Interviewer: An arginine projects from a strand of our target, pseudoazurin, and meets the nanobody's CDR3 loop. Numbering runs sequentially along each chain.

The target is: MPNRGEAGVMVFEPAFIEAAPGNTLRFIATDRGHNAQGIEGMLPEGAAAFISRPGDDFELTVTKEGIYGVKCTPHFAMGMVALIQVGAADNLDAALDVKHRGKAAGVFENLFAQVRQ

The starting nanobody is: QVQLQESGGGLVQAGGSLRLSCAASGSTNPIYLMGWYRQAPGKQRELVAHSYIDGSTNYADSVKGRFTISRDNAKNTVYLQMNSLKPEDTAVYYCNALVIVARSWLTEYWGQGTQVTVSS

Predicted complex (target, then binder):
């Protein structure tokens, strides 16, 4: 936990994350109610939907190649999102078609610019 | 991609000592924790010890007082000093690391394992 040992709010910063098929990623929630939810339409074909409980740590094993769009459910309009690229970005066009409200749209534009093809 | 390389396993008589080492390579990101798990034949893998980035540690009850985990952050290396070894400590010992890849996001890595065999 980056802020273990000090009082404070763990910020769900926008993040571009590269991974390989089979990697396990862990989302570390704070007691401030952040979670991780896979965004409908922004997951590789065949990948399971996911939503963690606020405040719970969460493990995501990424077996399908492609783009995984992730949001903090209650805070995504504030730009609390992440983009995970696992191998080849085969679902990039579909992921780009998903519309977002608030600050998330601009944040994802920046994150998508980091995708490797 | 991070690679974990264990060393220091072997055969030792009960009551003896071994020191395991695990070096992490391939990452410039901070490593949130490094630790050791073990798995005996026919049993589930179990936690032995964790060493966190802030210097705190955690141990399984079965090894408290006998095992000491330590960490050299400059070398991205974790050590497990195992004293007063018992035949029940016989297992494959796996290095584990959680690497910080973003604020709130970690990636988990495992080593290949090193055999520890404690003869009676």
């Amino acid at each position: 936990m980056p802020n273990r040992g000090e009082a404070g709010v763990m910020v769900f910063e926008p993040a571009f994350i590269e991974a390989a098929p089979g990697n396990t990623l862990r989302f570390i929630a704070t007691d401030r109610g952040h979670n991780a939810q896979g965004i409908e339409g922004m997951l590789p074909e065949g990948a399971a939907a996911f939503i963690s409980r606020p405040g719970d740590d969460f493990e995501l094993t990424v077996t399908k190649e492609g783009i995984y769009g992730v949001k903090c459910t209650p805070h995504f309009a504030m730009g609390m999102v992440a983009l995970i690229q696992v191998g080849a970005a085969d679902n990039l066009d579909a992921a780009l078609d998903v519309k977002h409200r608030g600050k998330a749209a601009g944040v994802f534009e920046n994150l998508f610019a980091q995708v490797r093809q | 991609q991070v690679q974990l390389q264990e060393s220091g396993g072997g055969l030792v008589q009960a009551g003896g000592s071994l020191r395991l080492s695990c070096a992490a390579s391939g990452s410039t990101n901070p490593i949130y924790l490094m630790g050791w798990y073990r798995q005996a034949p026919g049993k589930q893998r179990e936690l032995v010890a964790h060493s966190y980035i802030d210097g705190s540690t955690n141990y399984a009850d079965s090894v408290k007082g006998r095992f000491t985990i330590s960490r050299d952050n400059a070398k991205n290396t974790v050590y497990l000093q195992m004293n007063s070894l018992k035949p029940e400590d016989t297992a494959v010992y796996y290095c584990n690391a959680l690497v910080i890849v973003a604020r709130s996001w970690l990636t988990e890595y495992w080593g290949q394992g090193t055999q520890v065999t404690v003869s009676s």

How do they fit together?

Designer: Every structure and effect on binding here is computed by a predictive model, not measured. Binder Ser104, Leu106 and Glu108 make backbone hydrogen bonds with target Ile28, Arg26 and Thr24, and Glu108 forms a salt bridge with that arginine. Binder Trp105 lies among hydrophobic target residues, including Ile17, Leu25 and Phe27. This design is our first baseline.

Interviewer: What happens with Tyr52 to Phe, Leu98 to Phe and Ser104 to Phe?

Designer: The combination ranks worse. In the baseline these positions touch target Arg4, Arg26 and Phe27, respectively. The variant has no reliable placement, so I cannot single out a substitution.

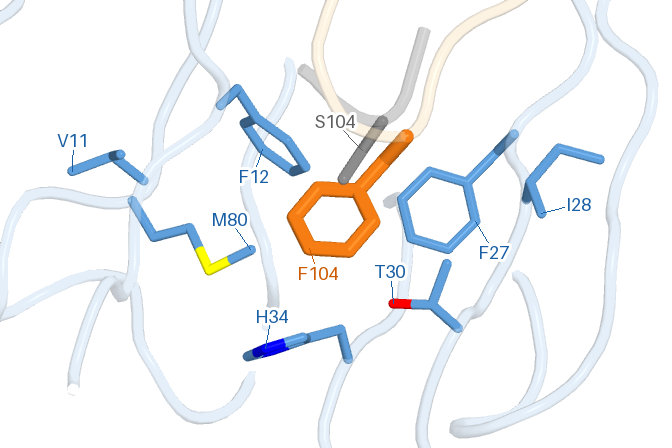
Ser104 to Phe near target Phe12, Phe27 and Ile28, with the old side chain gray, the new one orange and target residues blue. These views use one predicted model apiece and draw its polar contacts as dashes; some don't hold up in repeat predictions, and the text doesn't count them.

Interviewer: And Ala102 to Lys?

Designer: It is expected to hurt. This CDR3 alanine rests against target Ile17. A long, charged side chain may suit that greasy surface poorly, though its pose is uncertain.

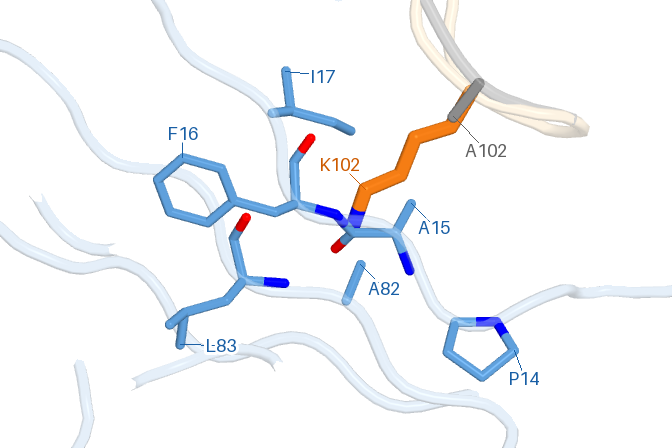
Ala102 to Lys, overlaid on the earlier pose, near target Pro14, Ala15 and Ile17.

Interviewer: What about Tyr32 to His, Leu98 to Val and Ser104 to Asp?

Designer: Together they are computed to be unfavorable. Tyr32, in CDR1, hydrogen-bonds to the backbone of target Met1, while the other two lie against target Arg26 and Phe27. Without a dependable pose, the cause stays open.

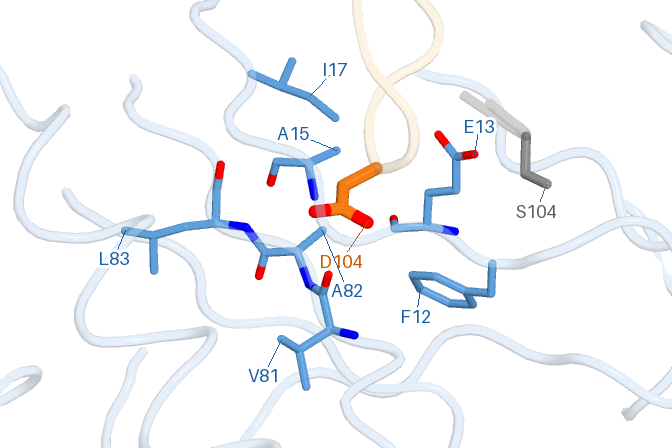
Ser104 to Asp, overlaid on the earlier pose, near target Phe12, Glu13 and Ile17.

Interviewer: How do Ser104 to Asn, Thr107 to Leu and Glu108 to Asp fare?

Designer: This variant is expected to be a stronger binder and becomes the baseline. Asn104 keeps serine's contacts, touches target Phe12, and adds hydrogen bonds to target Thr30 and the Ile28 backbone. Leu107 reaches target Leu25 as well as Asn23, and Asp108 preserves the salt bridge. Binder Tyr52 and Trp105 lose touch with target Arg4 and Ile84, respectively. The added bonding and packing plausibly outweigh that, but the credit belongs to the set.

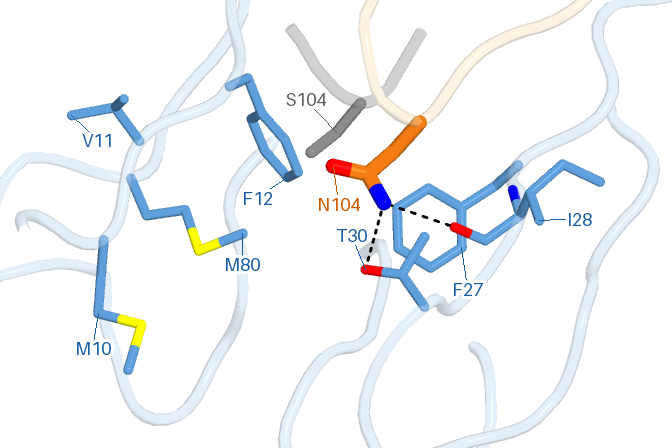
Ser104 to Asn beside target Phe12, Phe27, Ile28 and Thr30.

Interviewer: What does Leu98 to Val do alone?

Designer: It is inferior by the score. Leucine leans on target Arg26, and the shorter valine may not reach, although the model cannot place this variant with confidence.

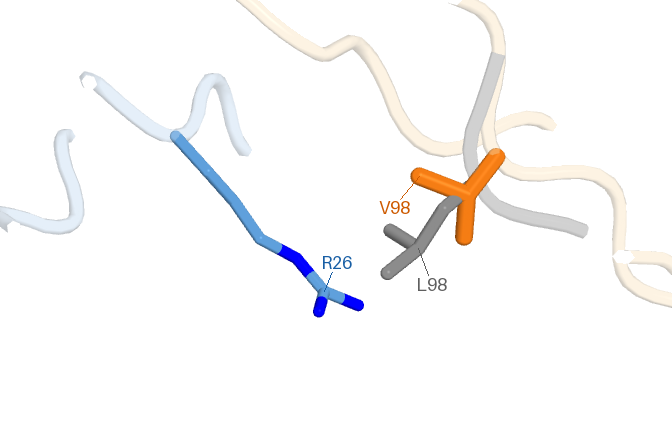
Leu98 to Val beside target Arg26.

Interviewer: And Ala102 to Leu?

Designer: That ranks far worse. Alanine fits against target Pro14 and Ile17, whereas leucine yields no trustworthy pose. Since leucine is uncharged, I suspect that size matters here.

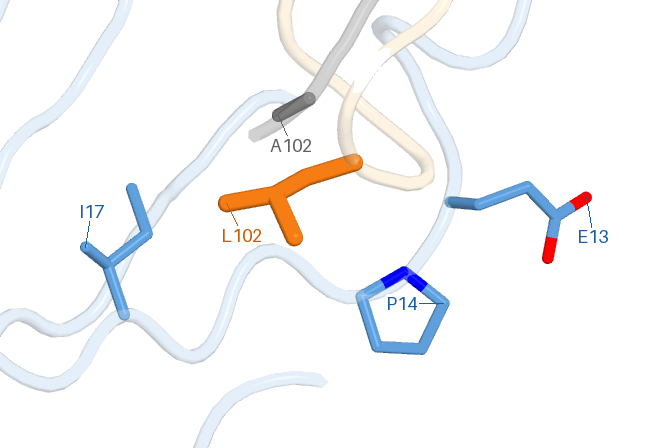
Ala102 to Leu near target Glu13, Pro14 and Ile17.

Interviewer: What comes of Arg103 to Gln?

Designer: It is computed to be favorable and is carried forward. The baseline's arginine makes a backbone hydrogen bond with target Glu13. Glutamine lies against Glu13 and bonds to target Asn3 and the backbones of Pro2 and Glu13. Its amide can both donate and accept hydrogen bonds, which probably suits this polar corner. Binder Trp105 also regains target Ile84.

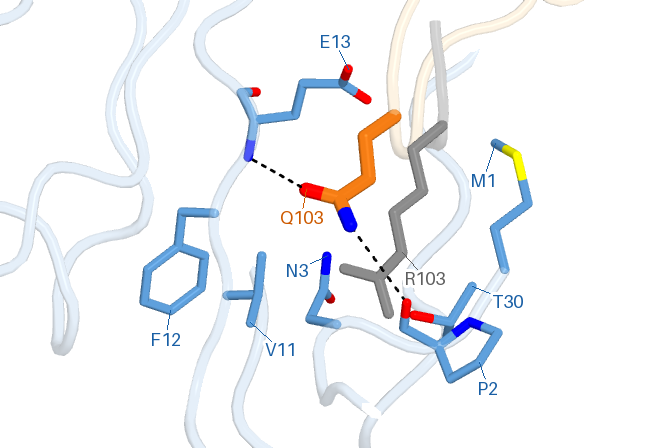
Arg103 to Gln among target Pro2, Asn3 and Glu13.

Interviewer: What about Leu98 to Arg?

Designer: It is expected to help, and joins the baseline. Like leucine, it rests on target Arg26, but now positive charges sit close together. Arginines can stack, yet these contacts do not explain the gain.

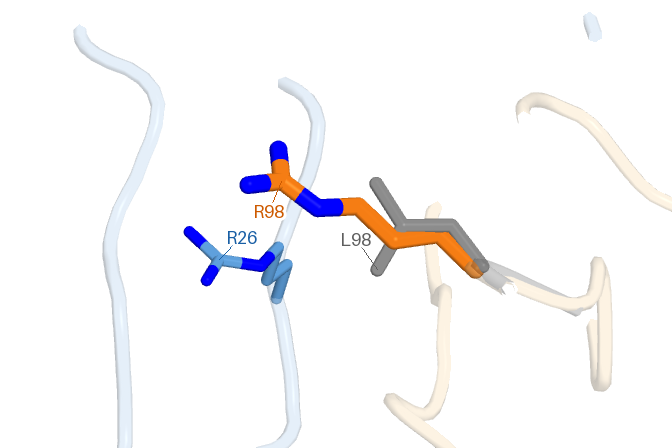
Leu98 to Arg beside target Arg26.

Interviewer: How does Gln103 to Ile compare?

Designer: It is expected to be a weaker binder, so glutamine stays. Isoleucine still touches target Glu13 and bonds to its backbone, but the bonds to target Pro2 and Asn3 disappear, suggesting that the amide matters. Binder Trp105 also loses target Ala82 and Ile84.

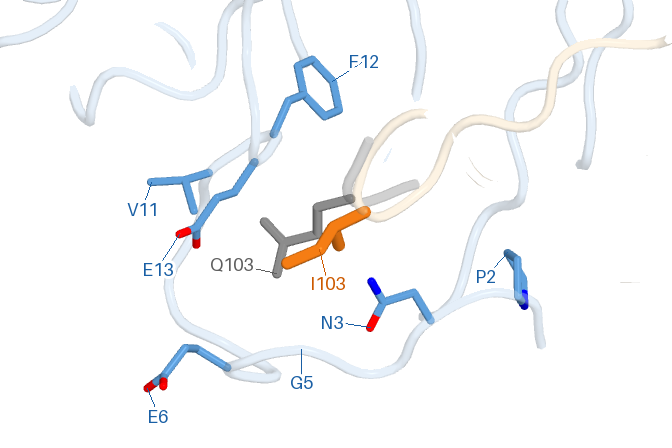
Gln103 to Ile among target Pro2, Asn3 and Glu13.

Interviewer: And the round with Thr28 to Gly, Arg98 to Leu and Leu106 to Asp?

Designer: It is far inferior by the score, with no credible pose. Binder Thr28, in CDR1, has no stable contact to lose. The round undoes the favorable arginine and puts a charge where Leu106 covers target Ile28, but I cannot separate those effects.

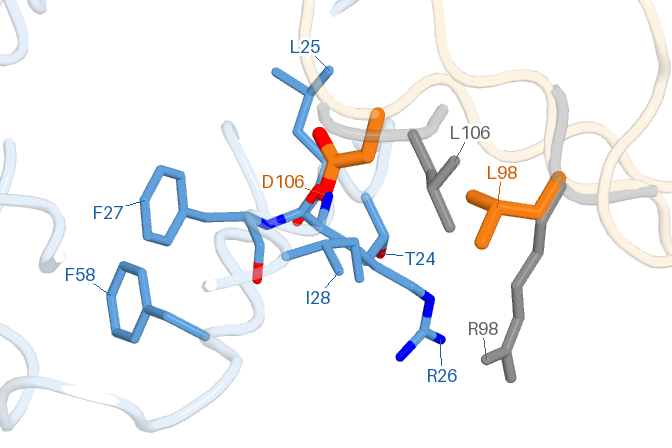
Leu106 to Asp and Arg98 to Leu, overlaid on the earlier pose, near target Arg26 and Ile28.

Interviewer: What happens with Gln103 to Glu, Asn104 to Asp and Leu106 to Glu?

Designer: They are computed to be strongly unfavorable. The backbone pairing survives, but the pose shifts and the hydrogen bonds to target Pro2 and Asn3 vanish. Carboxylates cannot donate hydrogen bonds as amides do, and target Glu13 may repel them. Any of the three could contribute.

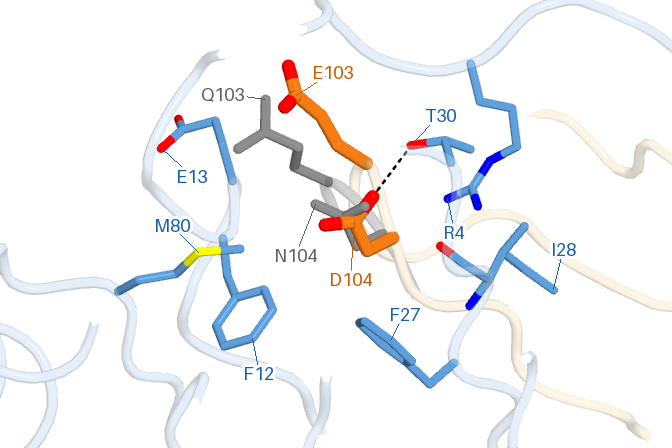
Asn104 to Asp and Gln103 to Glu near target Glu13, Phe27 and Thr30.

Interviewer: What about Asn29 to Arg, in CDR1?

Designer: It ranks far worse. Asparagine has no lasting target contact, and arginine only grazes target Pro14. Binder Trp105 loses target Ala82 and Ile84, but the contacts do not clearly account for so large a drop.

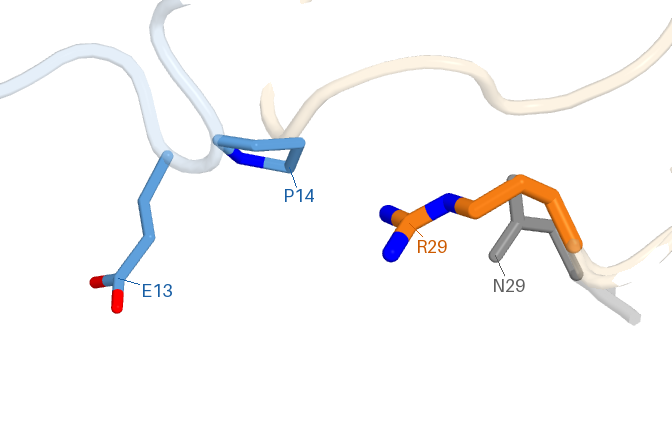
Asn29 to Arg near target Glu13 and Pro14.

Interviewer: How does Ala102 to Lys fare on the current baseline?

Designer: It is expected to hurt greatly. Alanine now nestles against target Ala15 and Ile17, and lysine again leaves the placement unresolved. Taken with leucine, that suggests there is little room here.

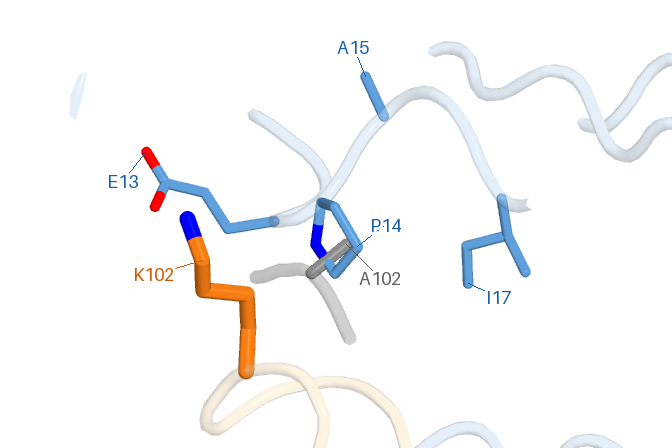
Ala102 to Lys near target Pro14, Ala15 and Ile17.

Interviewer: And Asp108 to Gln?

Designer: That is expected to be a much weaker binder. Glutamine keeps the backbone bond and packing with target Thr24 but loses both the salt bridge and packing with target Arg26. Glutamate and aspartate each make that bridge, so the negative charge appears important.

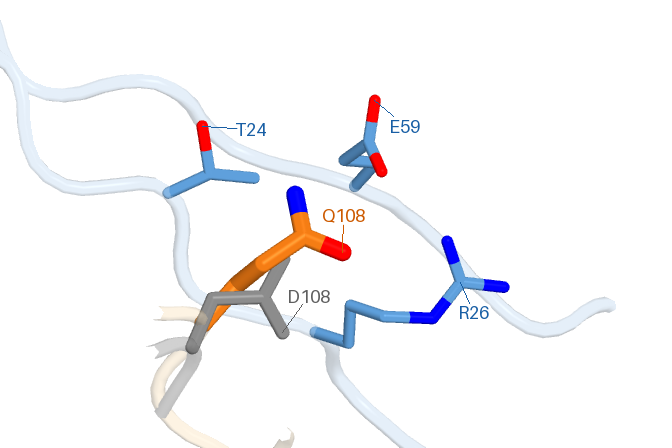
Asp108 to Gln beside target Thr24 and Arg26.

Interviewer: What does Leu107 to Ile do?

Designer: It ranks worse. Isoleucine keeps target Asn23 and Leu25 and adds Ala19, but binder Val101, Trp105 and Asp108 lose packing against target Ile17, Ala82 and Thr24, respectively. Branching closer to the backbone may nudge the loop out of place.

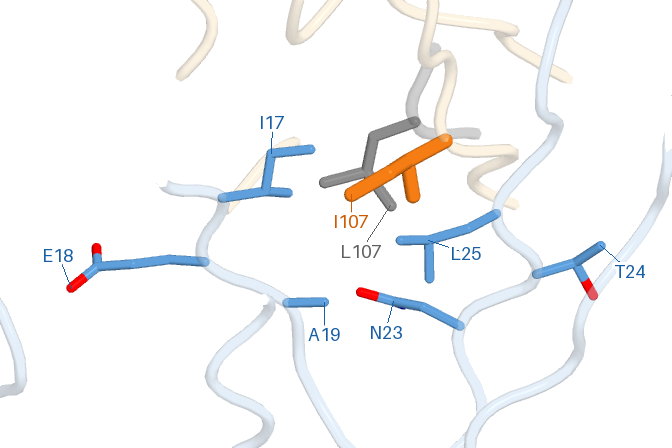
Leu107 to Ile among target Ala19, Asn23 and Leu25.

Interviewer: What about Ala102 to Tyr, Leu107 to Gly and Asp108 to Tyr?

Designer: This round is computed to be highly unfavorable, and its pose is uncertain. It adds bulk beside target Ile17, strips away the side chain touching target Leu25, and removes the charge facing target Arg26. Each is a plausible cost.

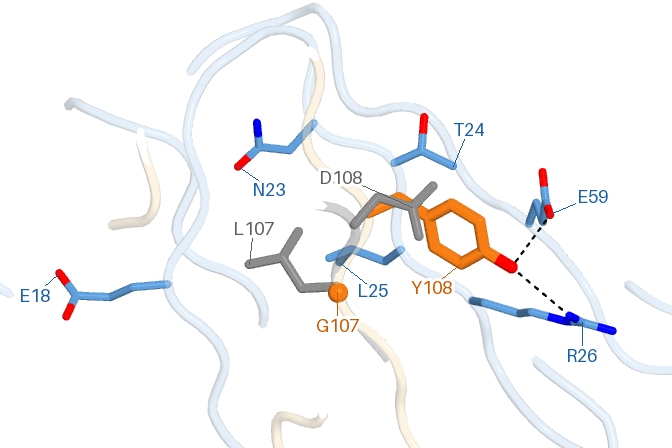
Asp108 to Tyr and Leu107 to Gly near target Thr24, Leu25 and Arg26.

Interviewer: And Pro30 to Glu, in CDR1?

Designer: It is far inferior by the score, although neither residue makes consistent contact with the target. Binder Trp105 loses target Ala82 and Ile84, and Asp108 loses packing with target Thr24. Proline might help hold the loops in shape, but direct contacts offer no explanation.

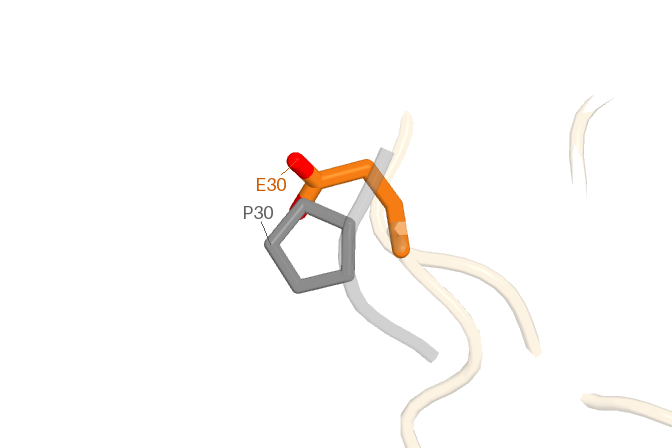
Pro30 to Glu, with no target residue near enough to draw.

Interviewer: How do Arg98 to Ser, Ile100 to Val and Leu107 to Phe fare?

Designer: They rank far worse, leaving the baseline unchanged. There, Arg98 meets target Arg26, Ile100 just brushes target Met1, and Leu107 sits against target Asn23 and Leu25. The variant gives no reliable structure from which to divide the blame.

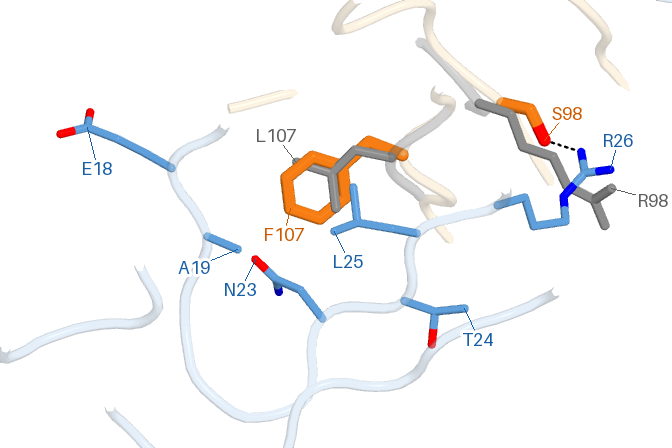
Leu107 to Phe and Arg98 to Ser near target Asn23, Leu25 and Arg26.

Interviewer: Which design is best overall?

Designer: The one carrying Leu98 to Arg, Arg103 to Gln, Ser104 to Asn, Thr107 to Leu and Glu108 to Asp. It ranks far better than the start, and its interface is predicted with moderate confidence.

Its sequence is: QVQLQESGGGLVQAGGSLRLSCAASGSTNPIYLMGWYRQAPGKQRELVAHSYIDGSTNYADSVKGRFTISRDNAKNTVYLQMNSLKPEDTAVYYCNARVIVAQNWLLDYWGQGTQVTVSS

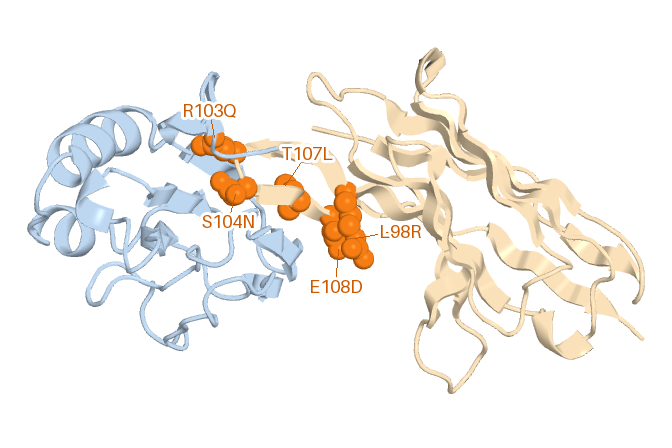
The whole final complex, with the target pale blue, the binder pale orange and side chains that differ from the start as orange spheres.

Interviewer: So what does this target want from a binder?

Designer: The predictions favor a CDR3 whose backbone pairs with the target from Thr24 to Ile28, through binder positions 104, 106 and 108. Trp105 occupies the hydrophobic patch throughout the well-defined poses, though no substitution tests it. Around it, they favor a small alanine at 102, a neutral amide at 103, leucine over isoleucine at 107, and an acid at 108 facing target Arg26. Asn104 and Leu106 fit too, on evidence from combined substitutions only, and arginine is preferred at 98 for unclear reasons.

They disfavor bulk at 102, acids placed together at 103, 104 and 106, and loss of the charge at 108. They also favor keeping binder Asn29 and Pro30, since even positions without a stable target contact can be costly to change.